The target is a DUF4129 domain-containing protein from Actinomycetes.

Target sequence: QLRADAERSARSGDWDEATVLRFRALARGLLERDLIDPAPGATAQSIARDISTAFPIESAAVRSAAASFDDVRYLRHPATEQSYSELAATDDRLVALRPELVIS

Starting minibinder sequence: PSESEELLEEIFEQKDEVFDELSAQKDEEVEEAGGDEELIEKIEEKYQKKKEKLLRKLDEAFENGEDPDEVYEEALA

Here is the predicted structure of the unmutated complex.
């Protein structure tokens, strides 16, 4: 499971892998709930915009999450414990919005 | 949705040959610099900026419905 793998990497101090795995888990969880629908050519930034449409209150946090993913994955900027913790907290909040209640 | 899941995984696990080619170009310029630390730092900064621009341009092309191939060609020119 991606979240468990991310937490294992974080416990080992591998913040880069933890960040990549946690953002993947975040996005996959929302896909499984039909809250995002990626298209060919989509980017981490476009996924963050889709999440912001579904959860406007999380807009700044998801932009930061996508930026952390891009920094690690493509720009080779090291992640930190702090940046991973912020990403993980964002993921936890989005999971907590999981109950079947849909805002129309 | 199996197709959407595959697209999501491509975003996260996709090896980007263009980013790898930029790194190879950087490495070649660094080798040519012959240990000049100031020049090497400038070369590394130049290619970091190229990677940042590529990432931004790919997102812009997606938002505009444009073909990413031209973005890739410009990045390597």
């Amino acid at each position: 499971q991606l979240r468990a793998d991310a937490e294992r990497s974080a416990r080992s101090g591998d913040w880069d892998e933890a960040t990549v795995l946690r953002f993947r888990a975040l996005a996959r969880g929302l896909l499984e709930r039909d809250l995002i629908d990626p298209a060919p050519g989509a980017t981490a930034q476009s996924i963050a915009r889709d999440i912001s449409t579904a959860f406007p209150i999380e807009s700044a946090a998801v932009r930061s999450a996508a930026a952390s993913f891009d920094d690690v994955r493509y720009l080779r900027h090291p992640a930190t414990e702090q940046s991973y913790s912020e990403l993980a907290a964002t993921d936890d909040r989005l999971v907590a919005l999981r109950p079947e209640l849909v805002i129309s | 949705p199996s197709e959407s899941e595959e697209l999501l995984e491509e975003i996260f696990e996709q090896k980007d040959e263009v980013f790898d080619e930029l790194s190879a170009q950087k490495d070649e310029e660094v080798e040519e610099a012959g240990g000049d630390e100031e020049l090497i730092e400038k070369i590394e900064e130049k290619y970091q900026k190229k990677k940042e621009k590529l990432l931004r341009k790919l997102d812009e092309a997606f938002e505009n419905g444009e073909d990413p191939d031209e973005v890739y060609e410009e990045a390597l020119a």

All structures and binding outcomes described here come from computation, and none has been measured.

Given Glu3Ile/Phe12Trp, the first step is expected to surpass the starting design in binding. Both positions lie in the binder's first helix, where residue 3 has no steady target contact either way. Trp12 keeps the old ring's contacts with target Phe23, Ile47 and Phe69, trades Arg24 and Ala27 for Ala44, and adds a backbone hydrogen bond to Tyr74. The larger ring plausibly suits this hydrophobic patch, though the step does not isolate it. Both substitutions enter the current lead.

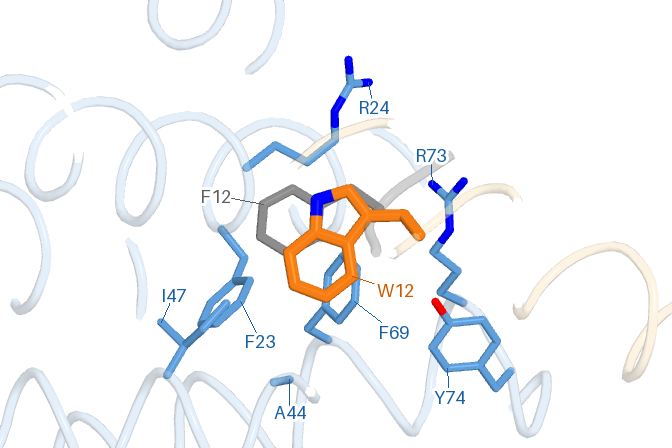
Phe12Trp near target Phe23, Ile47, Phe69 and Tyr74, with the old side chain gray, the new one orange and target residues blue. The close-ups each come from a single predicted structure, whose polar contacts are dashed; the text counts only contacts that most of the models share.

The Asp59Ile variant should bind far less tightly than the current lead. Asp59, in the second helix, hydrogen-bonds to target Thr43 and forms a salt bridge with Arg49. Isoleucine can do neither, which may explain why the variant cannot be placed reliably on the target. Asp59 stays.

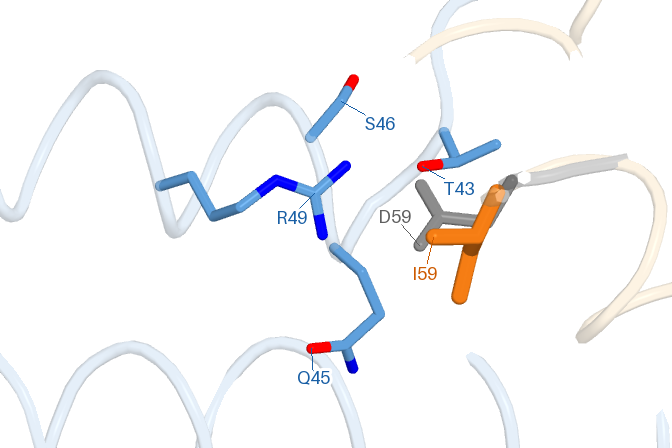
Asp59Ile laid onto the earlier pose, beside target Thr43 and Arg49.

Here Val18Ala/Phe62Asn lowers predicted binding. Neither side chain at binder position 18 has a steady target contact. Phe62, in the second helix, lies against target Ala39, Gly41, Ala42 and Ser46, whereas Asn62 hydrogen-bonds to the Gly41 backbone and Arg49. Binder Trp12 also loses Ala44, Ile47 and Phe69. The cause is unresolved, and the pair is dropped.

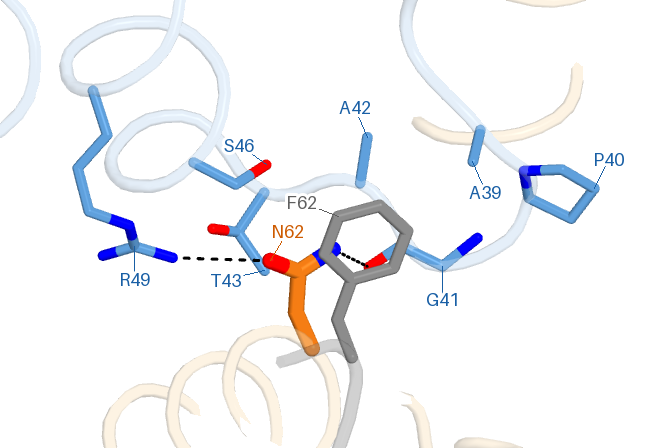
Phe62Asn beside target Gly41, Ala42, Ser46 and Arg49.

The next substitution is Leu58Glu, and the modelled hold on the target is looser. Leu58, in the second helix, only grazes target Thr43. Glutamate makes fuller contact there but finds no charged partner, while binder Trp12 loses its backbone bond to Tyr74 and binder Lys15 stops resting against Thr43. An uncompensated charge at the interface may be the cost. Leu58 is retained.

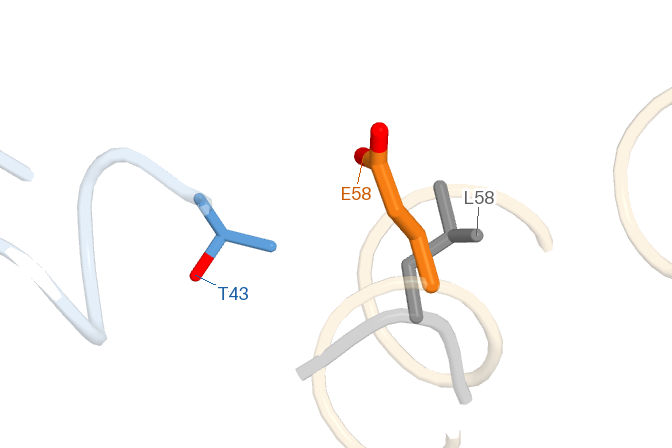
Leu58Glu next to target Thr43.

For Ser2Gly/Asp59Gln, predicted binding is much weaker than that of the current lead. Binder residue 2 sits in the terminal loop, without steady target contact. Gln59 preserves the hydrogen bond to target Thr43 and touches Gln45, but cannot form the Arg49 salt bridge. Together with the isoleucine result, this suggests that position 59 needs its negative charge, although Gly2 may contribute. Neither is kept.

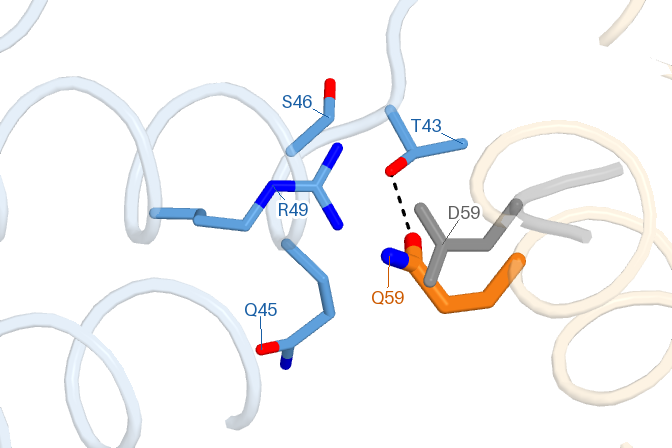
Asp59Gln among target Thr43, Gln45 and Arg49.

With Trp12Phe/Glu52Asp, the variant is expected to fall short of the current lead. Phe12 regains target Arg24 and Ala27, gives up Ala44 and keeps the backbone bond to Tyr74. In the binder's second helix, Glu52 rests against target Leu75, which the shorter aspartate scarcely reaches. Either reduction in size could matter, and both are set aside.

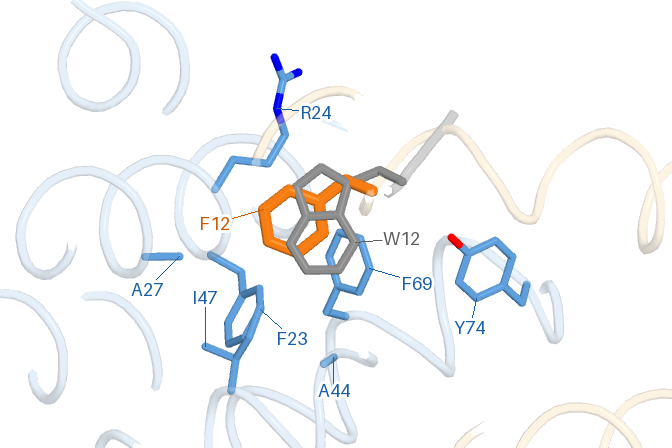
Trp12Phe among target Phe23, Arg24, Ala27, Ile47 and Phe69.

The Phe19Leu/Gln48Lys variant should bind much less tightly. Leu19, in the first helix, still meets target Tyr74, but without an aromatic ring. Gln48, in the second helix, hydrogen-bonds to the target's Leu75 backbone and His77, while lysine merely brushes His77. Binder Lys26 also ends up near target Arg76, a likely repulsion. The loss cannot be assigned to one substitution, and the current lead stands.

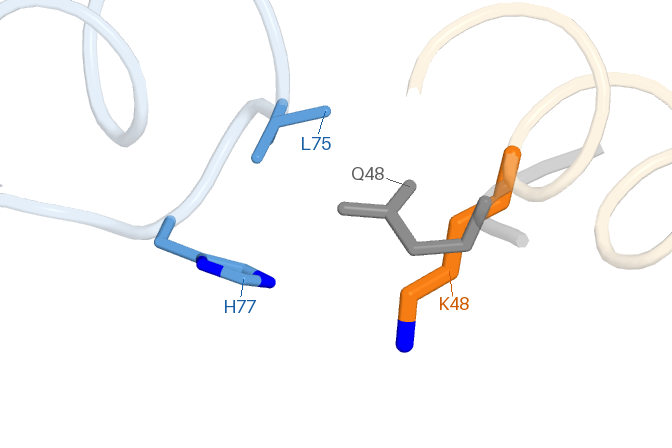
Gln48Lys beside target Leu75 and His77.

In this step, Glu52Lys keeps predicted binding about steady. Lysine lies against target Leu75 just as glutamate does, and binder Lys51 joins that contact. Since reversing the charge matters little, position 52 probably contributes through the aliphatic stem of a long side chain. Glu52 remains.

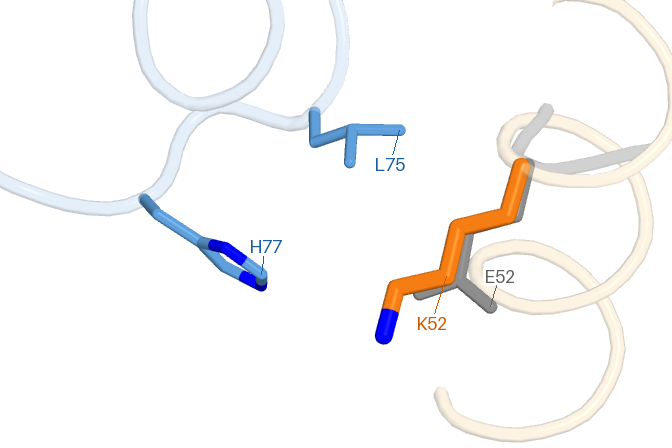
Glu52Lys near target Leu75 and His77.

With Ser4Thr/Phe19Leu, the computed hold on the target is far looser. In the current lead, binder Ser4 touches target Leu31 and Phe19 touches Tyr74. The variant has no dependable pose, so its contacts cannot be read. Phe19Leu has now appeared in two large losses, which suggests the ring matters, but it has never been tested alone. The pair is discarded.

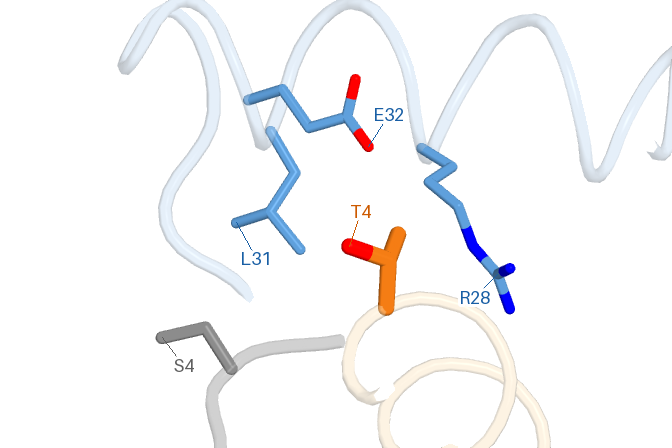
Ser4Thr laid onto the earlier pose, near target Arg28, Leu31 and Glu32.

For Lys15Ala/Phe62Asn, predicted binding is much stronger than that of the current lead. Lys15, in the first helix, hydrogen-bonds to the target's Ala42 backbone and touches Thr43 and Tyr74. Alanine keeps only Tyr74, and Asn62 makes just glancing contact around target Gly41. Elsewhere, binder Glu5 and Asp16 gain salt bridges to Arg28 and Arg24, Glu9 loses its bridge to Arg24, and Trp12 shifts from Phe23 and Ala44 toward Ala27.

Because Asn62 also appeared in a weaker variant, the gain probably depends on Ala15 or on the combination. Removing a long, positive side chain may let the helix settle differently against this arginine-rich surface. Both substitutions are carried forward.

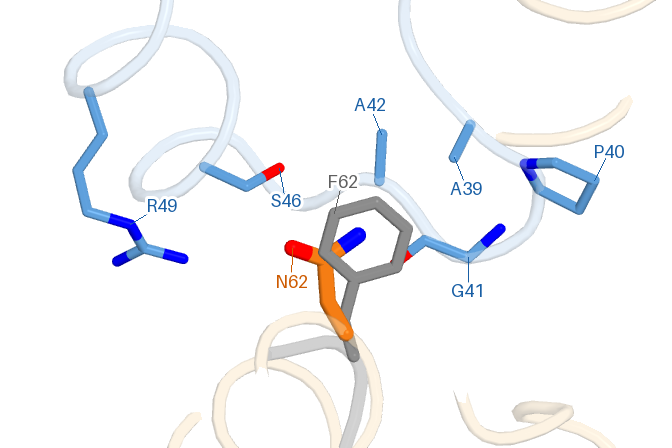
Phe62Asn near target Gly41, Ala42, Ser46 and Arg49.

Given Ile11Asp, the variant is expected to outdo the current lead in binding. Ile11, in the first helix, rests against Pro40 and Ala42 in a target loop. Aspartate instead hydrogen-bonds to the backbone of Gly41 and Ala42, and exposed backbone amides are natural partners for a carboxylate. Binder Ser4 also gains a hydrogen bond to target Asp37, and Asn62 gains one to Arg49. Asp11 joins the current lead.

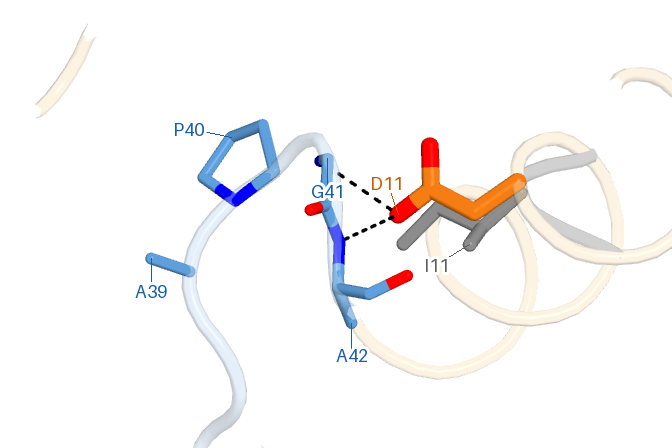
Ile11Asp against the target loop from Ala39 to Ala42.

The Glu5Gln/Asp11Glu variant should bind about as well as the current lead. Glu11 preserves the bonds to the target's Gly41 and Ala42 backbone, so either acid seems to serve. Gln5, in the first helix, gives up the salt bridge to target Arg28 but replaces a like-charge approach to Glu32 with a hydrogen bond. These effects may cancel, and neither substitution is adopted.

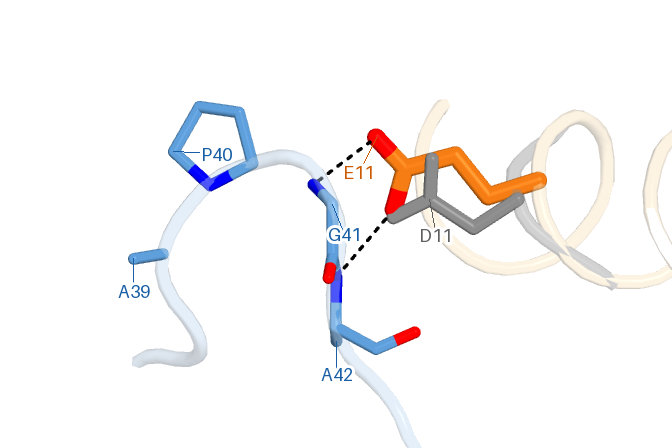
Asp11Glu beside target Gly41 and Ala42.

Here Leu8Glu/Asp16Arg sharply lowers predicted binding. Binder Leu8, in the first helix, lies against target Leu31, while glutamate finds no steady contact. Asp16 forms salt bridges with target Arg24 and Arg73 and hydrogen-bonds to Tyr74. Arginine forfeits these and brings a positive charge close to Arg73. Both changes look unfavorable, and both are dropped.

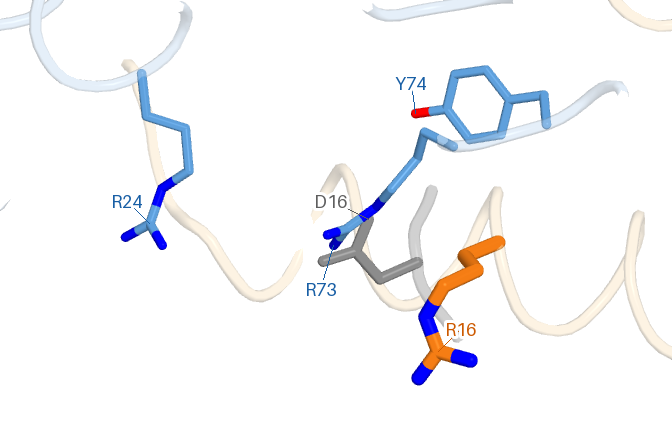
Asp16Arg facing target Arg24, Arg73 and Tyr74.

The next step is Leu55Asn, which loosens the modelled hold on the target. Leu55, in the second helix, fits against target Asp70 and Leu75. Asparagine hydrogen-bonds to Asp70 but leaves Leu75, as do binder Gln48 and Glu52. The new polar bond apparently does not repay the lost cover over Leu75, so Leu55 stays.

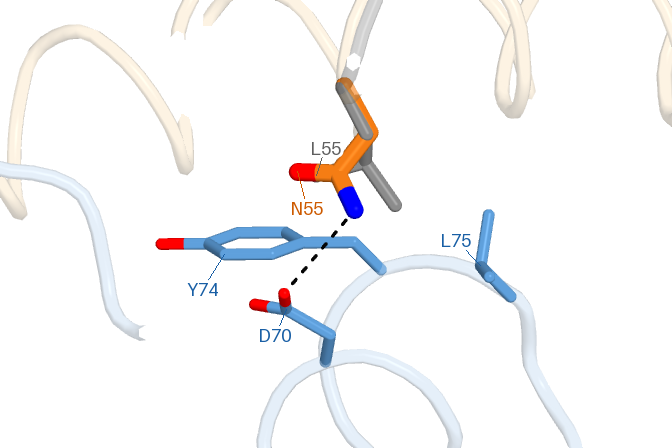
Leu55Asn near target Asp70, Tyr74 and Leu75.

For Glu63Lys, predicted binding is on par with that of the current lead. Glu63, in the second helix, forms a salt bridge with target Arg49, and lysine stays alongside that arginine despite the like charge. This bridge therefore seems dispensable, perhaps because binder Asp59 also pairs with Arg49. The current lead is unchanged.

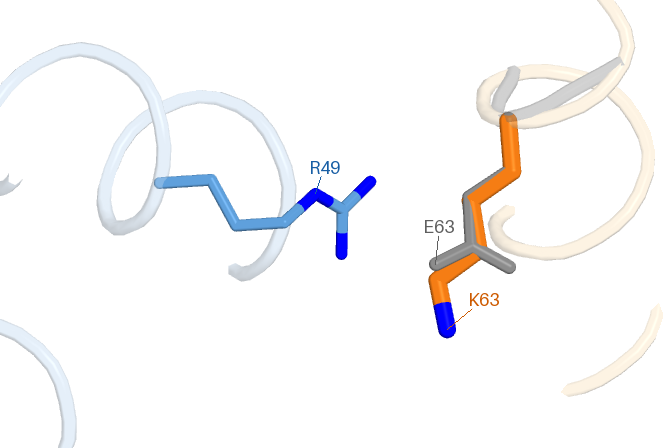
Glu63Lys alongside target Arg49.

With Trp12Phe alone, the variant is expected to fall far short of the current lead. Binder Trp12 now lies against target Arg24 and Ala27, whereas phenylalanine meets Ile47 and Phe69. The bridge from binder Asp16 to Arg24 and the bond from Ser4 to Asp37 disappear too. This isolates the predicted value of tryptophan, whose larger ring may position the first helix for its polar contacts. Trp12 is kept.

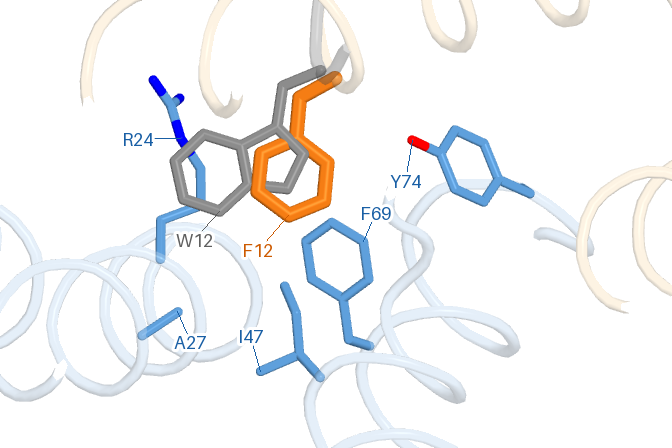
Trp12Phe among target Arg24, Ala27, Ile47 and Phe69.

The Leu8Ala/Glu63Gln variant should bind far less tightly. Ala8 no longer reaches target Leu31, and binder Ser4 and Glu9 lose their links to Asp37 and Arg28. Gln63 still touches target Arg49, without the salt bridge. Since even lysine is tolerated at position 63, losing Leu8 is the likelier cause. Neither substitution is kept.

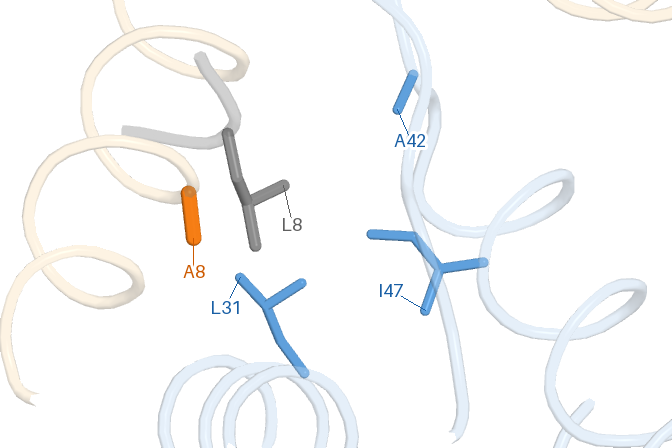
Leu8Ala near target Leu31, Ala42 and Ile47.

In this step, Lys51Val leaves predicted binding essentially unchanged. Lys51, in the second helix, touches target Leu75, and valine touches both Leu75 and Tyr74. Binder Tyr47 gains contacts with Tyr74 and Arg76, while Ala15 loses Tyr74 and Leu55 loses Leu75. The exchange appears to be even, and Lys51 remains.

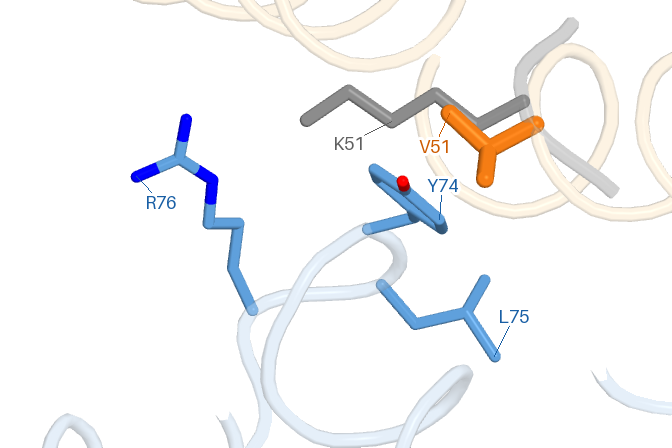
Lys51Val beside target Tyr74, Leu75 and Arg76.

The best design overall carries Glu3Ile/Ile11Asp/Phe12Trp/Lys15Ala/Phe62Asn. It is predicted to bind far better than the starting design, with a confidently modelled interface.

Final sequence: PSISEELLEEDWEQADEVFDELSAQKDEEVEEAGGDEELIEKIEEKYQKKKEKLLRKLDEANENGEDPDEVYEEALA

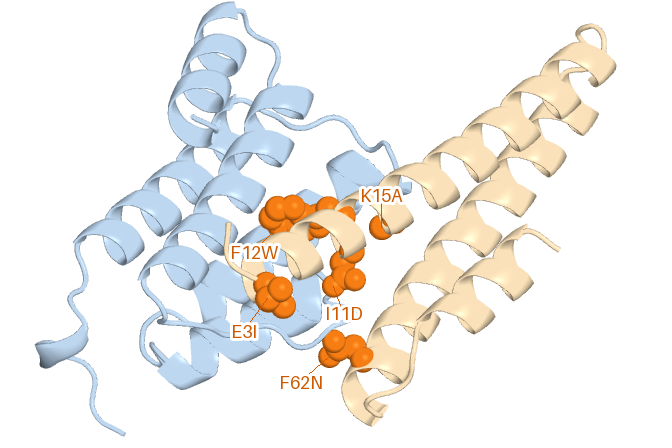
The whole final complex, with the target pale blue, the binder pale orange and side chains that differ from the start shown as orange spheres.

The predictions favor a binder that combines large hydrophobic anchors with well-placed acids. Single substitutions support tryptophan at position 12 against target Arg24 and Ala27, leucine at 55 against Leu75, aspartate at 59 for Thr43 and Arg49, and aspartate at 11 for the Gly41 and Ala42 backbone, where glutamate also seems acceptable. Paired substitutions point less directly to Leu8 against target Leu31, Asp16 between Arg24 and Arg73, Phe19 against Tyr74, and Gln48 at the Leu75 backbone. Ala15 and Asn62 are favored as a pair.

Binder positions 51, 52 and 63 tolerate changes of charge, though 52 may need a long side chain. The predictions argue against shrinking the anchors at 8 and 12, making 55 polar, placing an acid at 58, removing the acid at 59, or pointing a positive residue at the target's arginines from position 16.